# Shaping a minibinder for a Clostridium PRC-barrel protein

The target is a PRC-barrel domain protein from Clostridium.

Target sequence: MQYSMYSINNIRMMEVIDINSGSKMGYIKDMKVDCEKYKIISVIIPIHKASWLSKVEAIEIPWENVKKIGVDVILVDAGNMDNKLPDA

Starting binder sequence: SEAIREYPLLMEYIIDVASRSPELKSVARKLAEILEEALEEAERTEDEKEIEKILKKAAKKMFKMYKKAVKKAKKKNQ

This is the structural model for those sequences.
């Protein structure tokens, strides 16, 4: 039996787009999962900061904000959370 | 609605993680069999609540099997 479009490799090849701005956010690098509740917590998308002095940062999008997984793109709602990185 | 997509993706993630370790490849195969059986069972109904129950049960079984296998692998490396 073949695994379909639910493969993690397929998800990594899909471009993430913010539905609020229409901006391309990049690609999913990783996921956080809750092994006790059997849930996807969030997806991790690297974002580029300025210049070679800055390290690549990542934004964490809660799974509930992933609105649609299409064929070639993933639509997320990132506008309500300007930046998902921890504020503390 | 998204639960039907979430559980298969979660189960595929665990299989992928297991398959990347030589020590866990046989477990990854068993995990894949659990997913396949769950998808076949889920296809026999159109009730979204029943589909979610089937997939959640399979994901729980896979996580337990995966965690047990990881613990065994760590003990052998000590």
């Amino acid at each position: 039996m073949q695994y379909s479009m639910y493969s993690i490799n397929n998800i990594r090849m899909m471009e993430v787009i913010d539905i609020n701005s229409g901006s391309k956010m990049g690609y999913i690098k990783d996921m956080k999962v809750d092994c006790e509740k059997y849930k996807i917590i969030s997806v991790i998308i690297p974002i580029h900061k300025a210049s070679w002095l800055s390290k690549v940062e990542a934004i964490e999008i809660p799974w509930e904000n992933v609105k649609k997984i299409g064929v070639d793109v993933i639509l997320v709602d990132a506008g309500n959370m300007d930046n998902k990185l921890p504020d503390a | 609605s998204e639960a039907i997509r979430e559980y298969p993706l979660l189960m595929e993630y665990i299989i992928d993680v297991a398959s990347r370790s030589p020590e866990l490849k046989s477990v990854a195969r068993k995990l894949a069999e659990i997913l396949e059986e769950a998808l076949e069972e889920a296809e026999r109904t159109e009730d979204e609540k029943e589909i979610e129950k089937i997939l959640k049960k399979a994901a729980k079984k896979m996580f337990k099997m995966y965690k047990k296998a990881v613990k065994k692998a760590k003990k052998k490396n000590q």

All structures and changes in binding described here are computer predictions, not measurements.

## The binder's three helices

What does E6M/E40D/F63K, with one substitution in each binder helix, do? The mutant is predicted to bind more weakly than the starting sequence and is dropped. The model cannot place either sequence on the target with confidence, so there are no contacts to explain the difference.

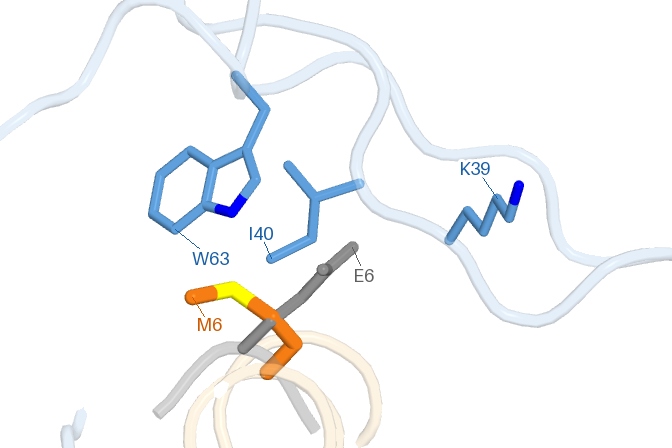
E6M near target K39, I40 and W63, with the old side chain gray, the new one orange and target residues blue, as in all the close-ups. Throughout, dashed lines are the polar contacts of just the one model drawn; the discussion ignores those that don't recur across predictions.

How about L9Y/I15V in helix 1, together with E40R in helix 2? Predicted binding is essentially unchanged, and the parent sequence stays. Even with a larger, aromatic side chain at binder position 9, the placement remains uncertain.

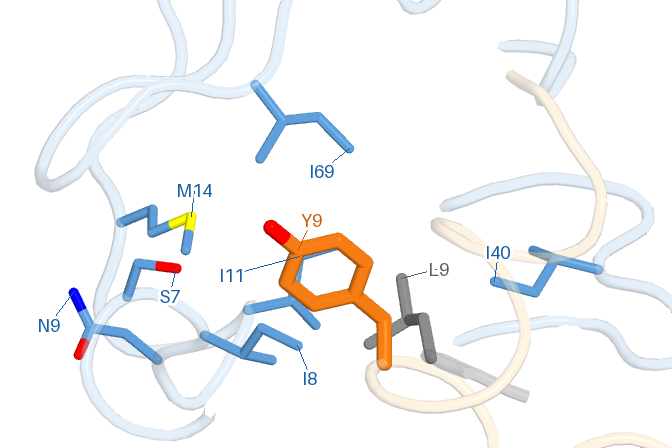
L9Y with target S7, I8, N9, I11, M14, I40 and I69.

What if E6I/E12L replaces two helix 1 glutamates with hydrophobic residues? Predicted affinity is lower, so neither is kept. Hydrophobic surface generally helps when it has a matching patch to bury against, and no reliable docking emerges here.

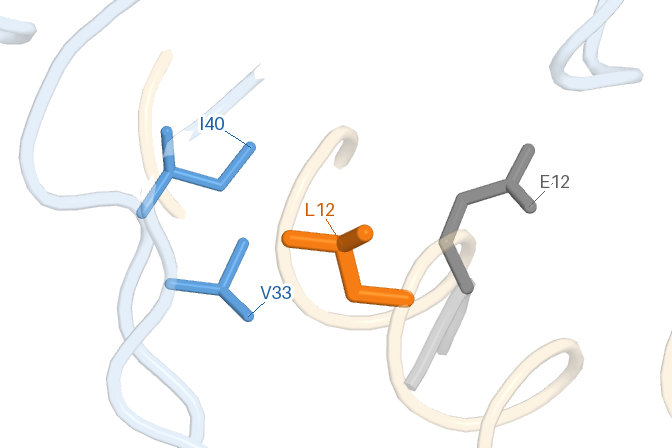
E12L with target V33 and I40, the old binder overlaid on the new pose.

How does E36D/F63L, shortening side chains in helices 2 and 3, compare? The modelled interaction is about as strong as before, and the parent sequence is retained. This mutant does settle into a definite position, with binder L63 against target C35 and Y38, while binder D36 makes no lasting contact.

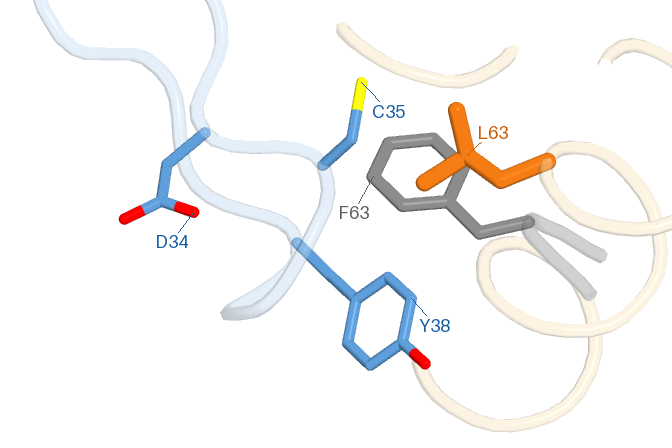
F63L with target D34, C35 and Y38.

What comes of R5I/E12V in helix 1 with A32Y in helix 2? There is no real change in predicted binding, and the mutant is set aside. It trades two charges for greasy side chains and adds a ring, but its position on the target is unresolved.

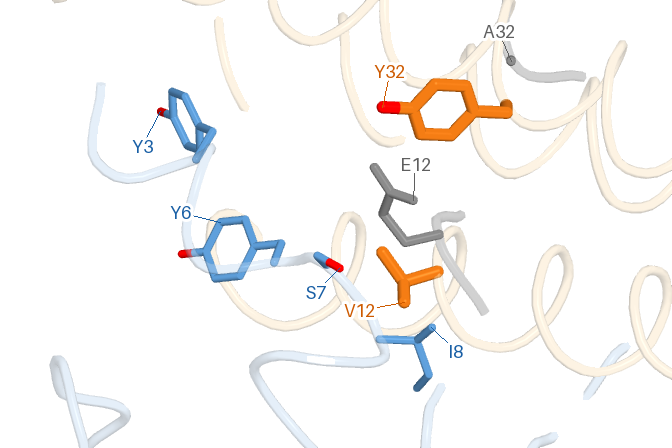
E12V and A32Y with target Y3, Y6, S7 and I8.

Does E43D, removing one methylene group in helix 2, matter? The mutant is predicted to bind more tightly and becomes the parent sequence. The binder now docks convincingly, with its D43 touching M1 at the target's N-terminus. The charge is the same, and this small contact hardly explains the gain.

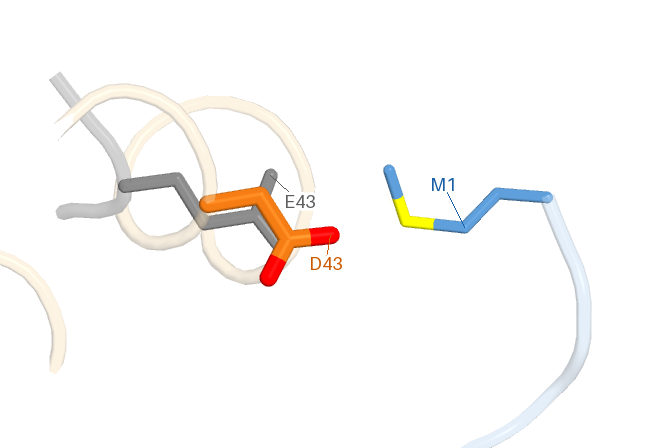
E43D with target M1.

## Helix 1 and its neighbors

What happens with E6S in helix 1 and K60H in helix 3? The modelled interaction gets weaker, and the pair is discarded. In the parent sequence, binder E6 lies against target K39, I40 and W63 and hydrogen bonds to the I40 backbone, while binder K60 rests on target Y38. The mutant loses its reliable placement. Serine may be too short to reach that backbone, though K60H could also be responsible.

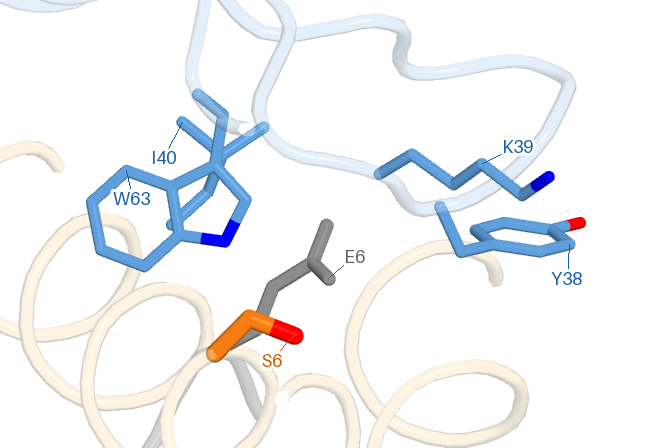
E6S with target Y38, K39, I40 and W63.

How does the binder respond to L10F/E12S in helix 1 plus E40R in helix 2? Predicted binding is improved, and all three carry forward. Binder L10 touched target V33, Y38, K39 and I40; the phenylalanine keeps V33 and Y38 and exchanges the others for C35, a nonpolar setting that suits a ring. Binder S12 stays beside target S7 and adds a hydrogen bond to the target's I8 backbone.

Binder Y7 and A59 also come to rest on target Y38, and binder E6 gains a hydrogen bond to target W63. Binder R40 has no persistent contact, which suggests the helix 1 substitutions matter more, but none is tested alone.

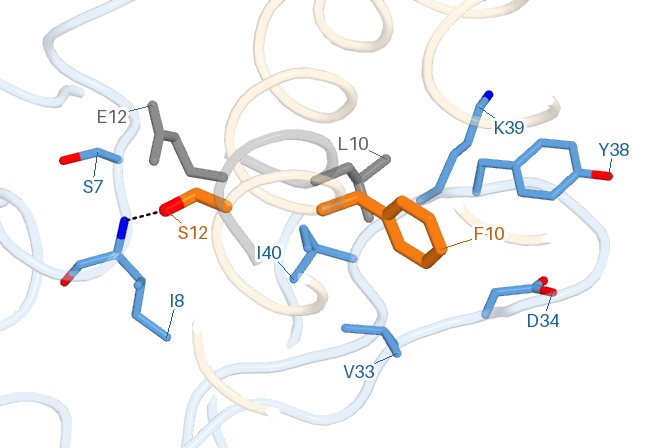
L10F and E12S with target S7, I8, V33, D34, Y38, K39 and I40.

What does R5I/P8V do near the start of helix 1? Predicted affinity is higher, making this the new parent sequence. Binder I5 lies against target Y6 as the arginine did, and binder position 8 shifts from target Y3 to Y6. Both new side chains offer that ring a nonpolar surface, and replacing proline restores a backbone NH that may steady the helix. The gain comes despite losing the hydrogen bond from binder E6 to target W63.

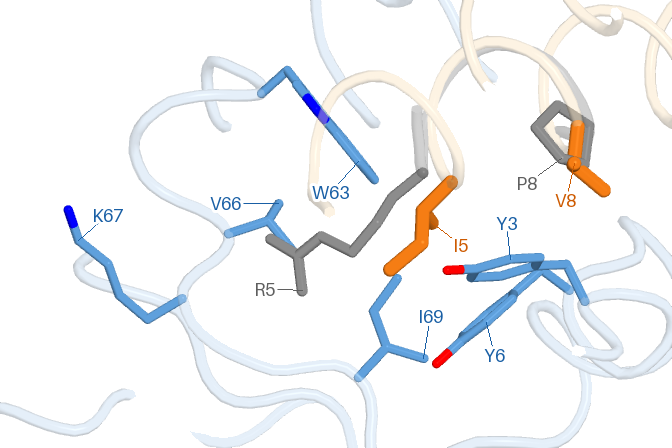
R5I and P8V with target Y3, Y6, W63, V66, K67 and I69.

What about methionines in helices 1 and 3, as L9M/F63M? By the model, the mutant is about as likely to bind, and it is not adopted. Binder L9 sits among target Y6, S7, I11, I40 and W63, and methionine swaps S7 for I69. Binder M63 adds target Y38 to its contact with C35, and binder K67 forms a salt bridge with target E36. These additions bring no net predicted benefit.

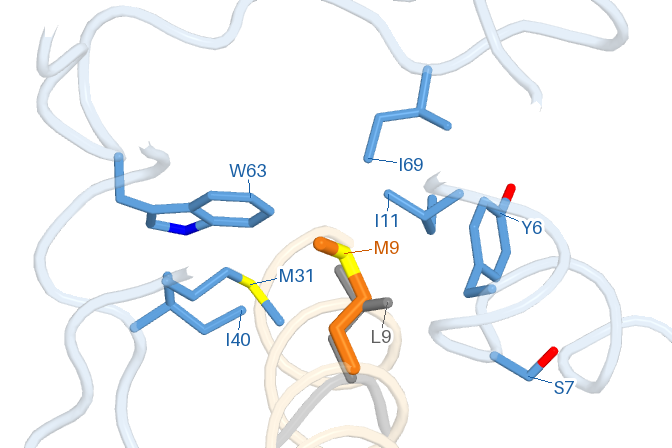
L9M with target Y6, S7, I11, M31, I40, W63 and I69.

## Along the face of helix 1

How do two valines, Y7V/S12V, fare? The mutant is predicted to bind more weakly and goes no further. Binder Y7 leaned on target Y38, which valine only grazes. Binder V12 remains next to target S7 but has no hydroxyl for the hydrogen bond to the target's I8 backbone. Either loss could contribute, and new contacts elsewhere, such as binder I5 with target I69, do not compensate.

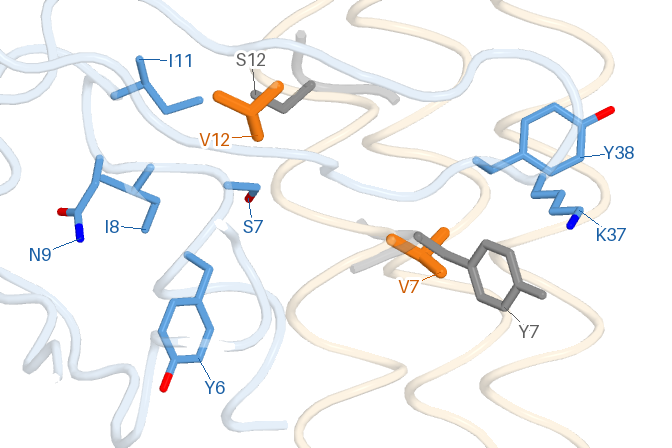
S12V and Y7V with target Y6, S7, I8, N9, I11, K37 and Y38.

What if Y7A/Y13S replaces both tyrosines in this helix? Predicted affinity is far lower, and the parent sequence stands. Binder A7 no longer reaches target Y38. Binder Y13 covered target M31 and V33, whereas serine merely brushes them and target I8. Removing both rings probably leaves much of this hydrophobic surface uncovered.

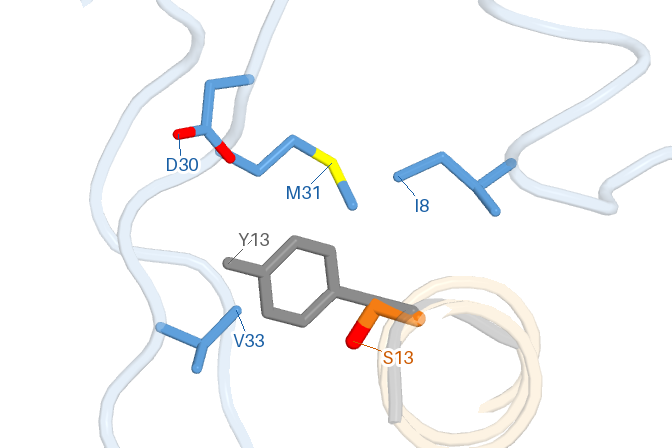
Y13S with target I8, D30, M31 and V33.

How does Y7L/F10I compare when joined by E23G in a binder loop? Predicted binding is reduced, so the mutant is rejected. Binder L7 makes only glancing contact with target Y38. Binder I10 keeps target V33 and Y38 but trades C35 for K39 and I40, the pattern leucine had earlier, and binder A59 loses Y38. Position 23 stays clear of the target. Branched aliphatic side chains seem to be poor substitutes for the rings here.

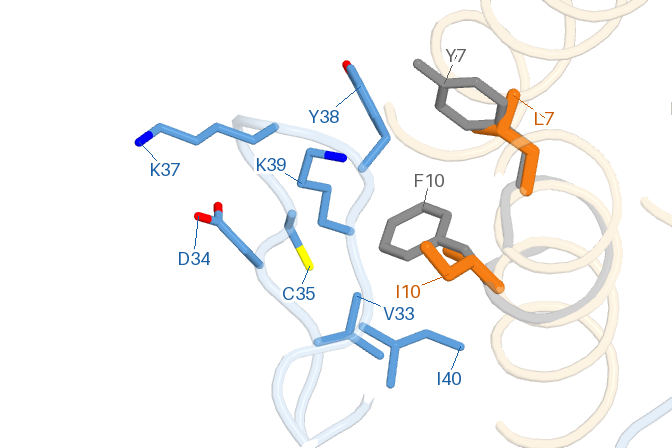
F10I and Y7L with target V33, D34, C35, K37, Y38, K39 and I40.

What follows from S1T at the binder's N-terminus, V8L in helix 1 and F63Y in helix 3? The modelled interaction gets much weaker, and none is kept. Binder position 1 gives up a faint contact with target Y3, and binder L39 also loses that residue. Yet binder L8 touches target Y3 as well as Y6, and binder Y63 adds target Y38 to C35. The contacts do not account for so large a drop.

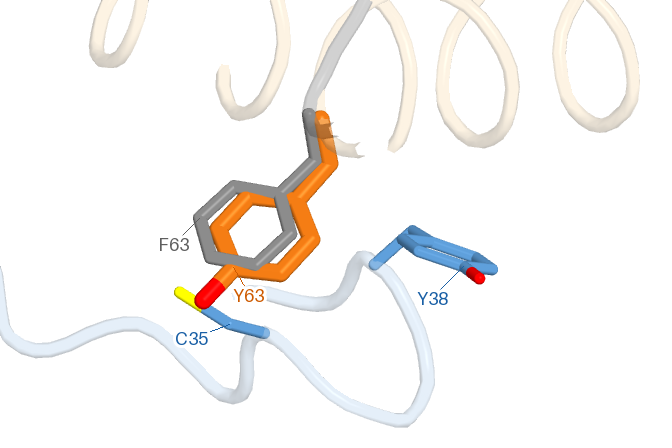
F63Y with target C35 and Y38.

And Y7I/Y13V, with branched hydrophobic residues in place of the helix 1 tyrosines? By the model, this mutant is far less likely to bind, and it is dropped. Binder I7 scarcely reaches target Y38, and binder V13 holds target V33 but loses M31. Both mutants that replace Y7 and Y13 together do worse than those that replace Y7 but spare Y13, which suggests that binder position 13 needs a large side chain.

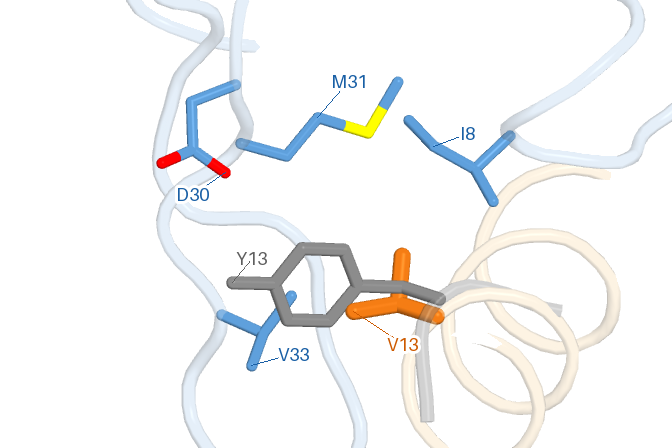
Y13V with target I8, D30, M31 and V33.

## Where helices 1 and 3 meet the target

What is the effect of I4K/F10I in helix 1 with I51V in helix 3? Predicted affinity falls, leaving the parent sequence in place. Binder K4 still touches target Y3, though it brings a charge, and the shorter binder V51 nearly loses that ring. Binder I10 again exchanges target C35 for K39 and I40, and binder A59 again parts from target Y38. The repetition points toward phenylalanine at position 10, without isolating it.

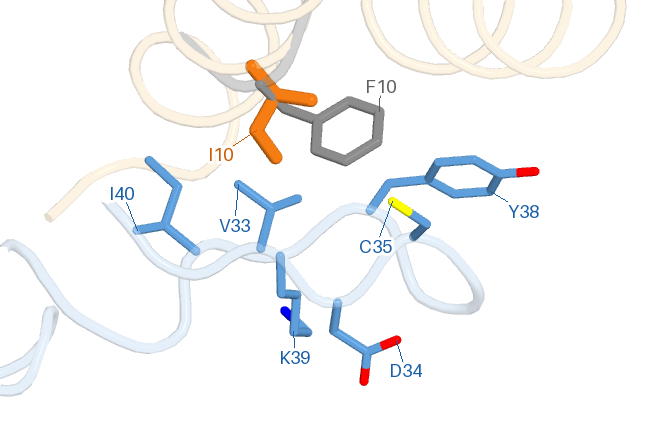
F10I with target V33, D34, C35, Y38, K39 and I40.

What does S12N do on its own in helix 1? The mutant is predicted to bind more weakly, so serine stays. Asparagine still touches target S7, but its hydrogen bond goes to the backbone of target Y6 instead of I8. Binder L9 also loses target S7, and binder L39 loses target Y3. Polarity alone appears insufficient: serine's short reach probably fits this stretch of backbone better.

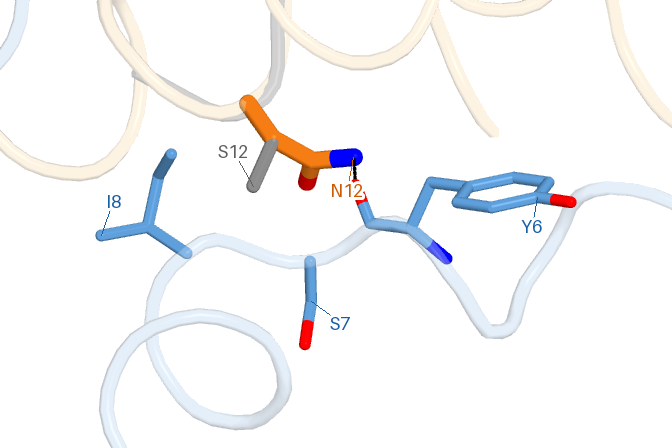
S12N with target Y6, S7 and I8.

How does L9I in helix 1 combine with F63A in helix 3? The modelled interaction gets stronger, and both enter the parent sequence. Binder I9 keeps target Y6, I11, I40 and W63 and exchanges polar S7 for M31, giving it more hydrophobic surroundings. Binder position 63 moves from target C35 to Y38, binder Y13 gains target I8, and binder K67 pairs with target E36. That salt bridge also appeared in L9M/F63M without a predicted gain, so closer nonpolar fit may matter more, though the credit cannot be split between the substitutions.

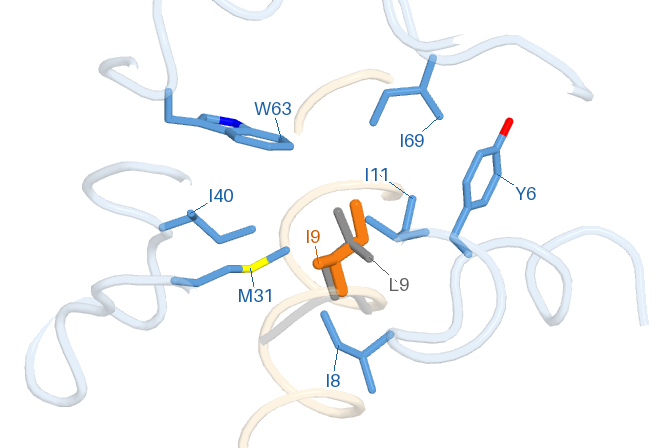
L9I with target Y6, I8, I11, M31, I40, W63 and I69.

What about F10K in helix 1 with I51Y in helix 3? Predicted binding is sharply reduced, and the mutant is discarded. Binder F10 sat against target V33, C35 and Y38, and binder I51 against target Y3; now the model cannot dock the binder reliably. Placing a charge on that nonpolar patch is a plausible cause, although the bulkier tyrosine may contribute.

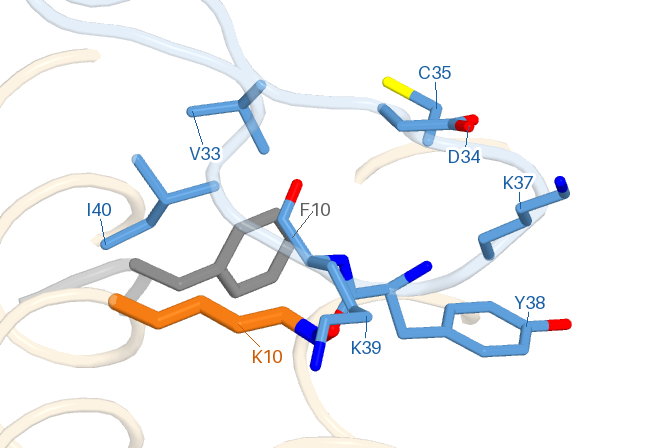
F10K with target V33, D34, C35, K37, Y38, K39 and I40.

## What the target asks of a binder

The best design carries R5I/P8V/L9I/L10F/E12S/E40R/E43D/F63A. It has a confidently modelled interface and is predicted to bind far more tightly than the starting sequence.

Final binder sequence: SEAIIEYVIFMSYIIDVASRSPELKSVARKLAEILEEALREADRTEDEKEIEKILKKAAKKMAKMYKKAVKKAKKKNQ

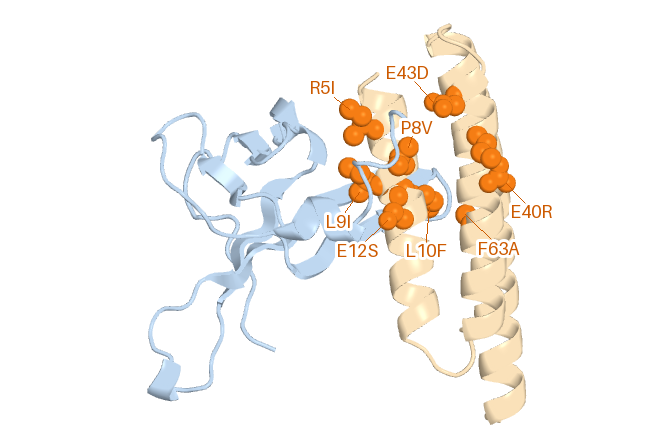
The final complex, with the target pale blue, the binder pale orange and side chains that differ from the start as orange spheres.

The predictions favor a mostly hydrophobic face on binder helix 1. Binder I9 nestles among target Y6, I11, M31, I40 and W63, while binder I4, I5 and V8 together cover target Y3 and Y6. Aromatic rings are favored at three binder positions: Y7 against target Y38, F10 against target V33, C35 and Y38, and Y13 across target I8, M31 and V33.

Polar side chains appear to need the right reach. Binder E6 and S12 hydrogen bond to the backbones of target I40 and I8, respectively, and binder Y13 to target D30 and the M31 backbone. Binder D16 and K67 form salt bridges with target R12 and E36, although binder R20 sits near the like charge of target R12. Helices 2 and 3 add support, with binder L39 and R40 at target M1, binder I51 at target Y3, and binder A59, K60 and A63 around target Y38.

The predictions weigh against shrinking the three helix 1 rings, putting a charge at binder position 10, or replacing binder E6 or S12. Most of this evidence comes from combined substitutions; only the preferences for serine over asparagine at binder position 12 and aspartate over glutamate at position 43 are tested alone.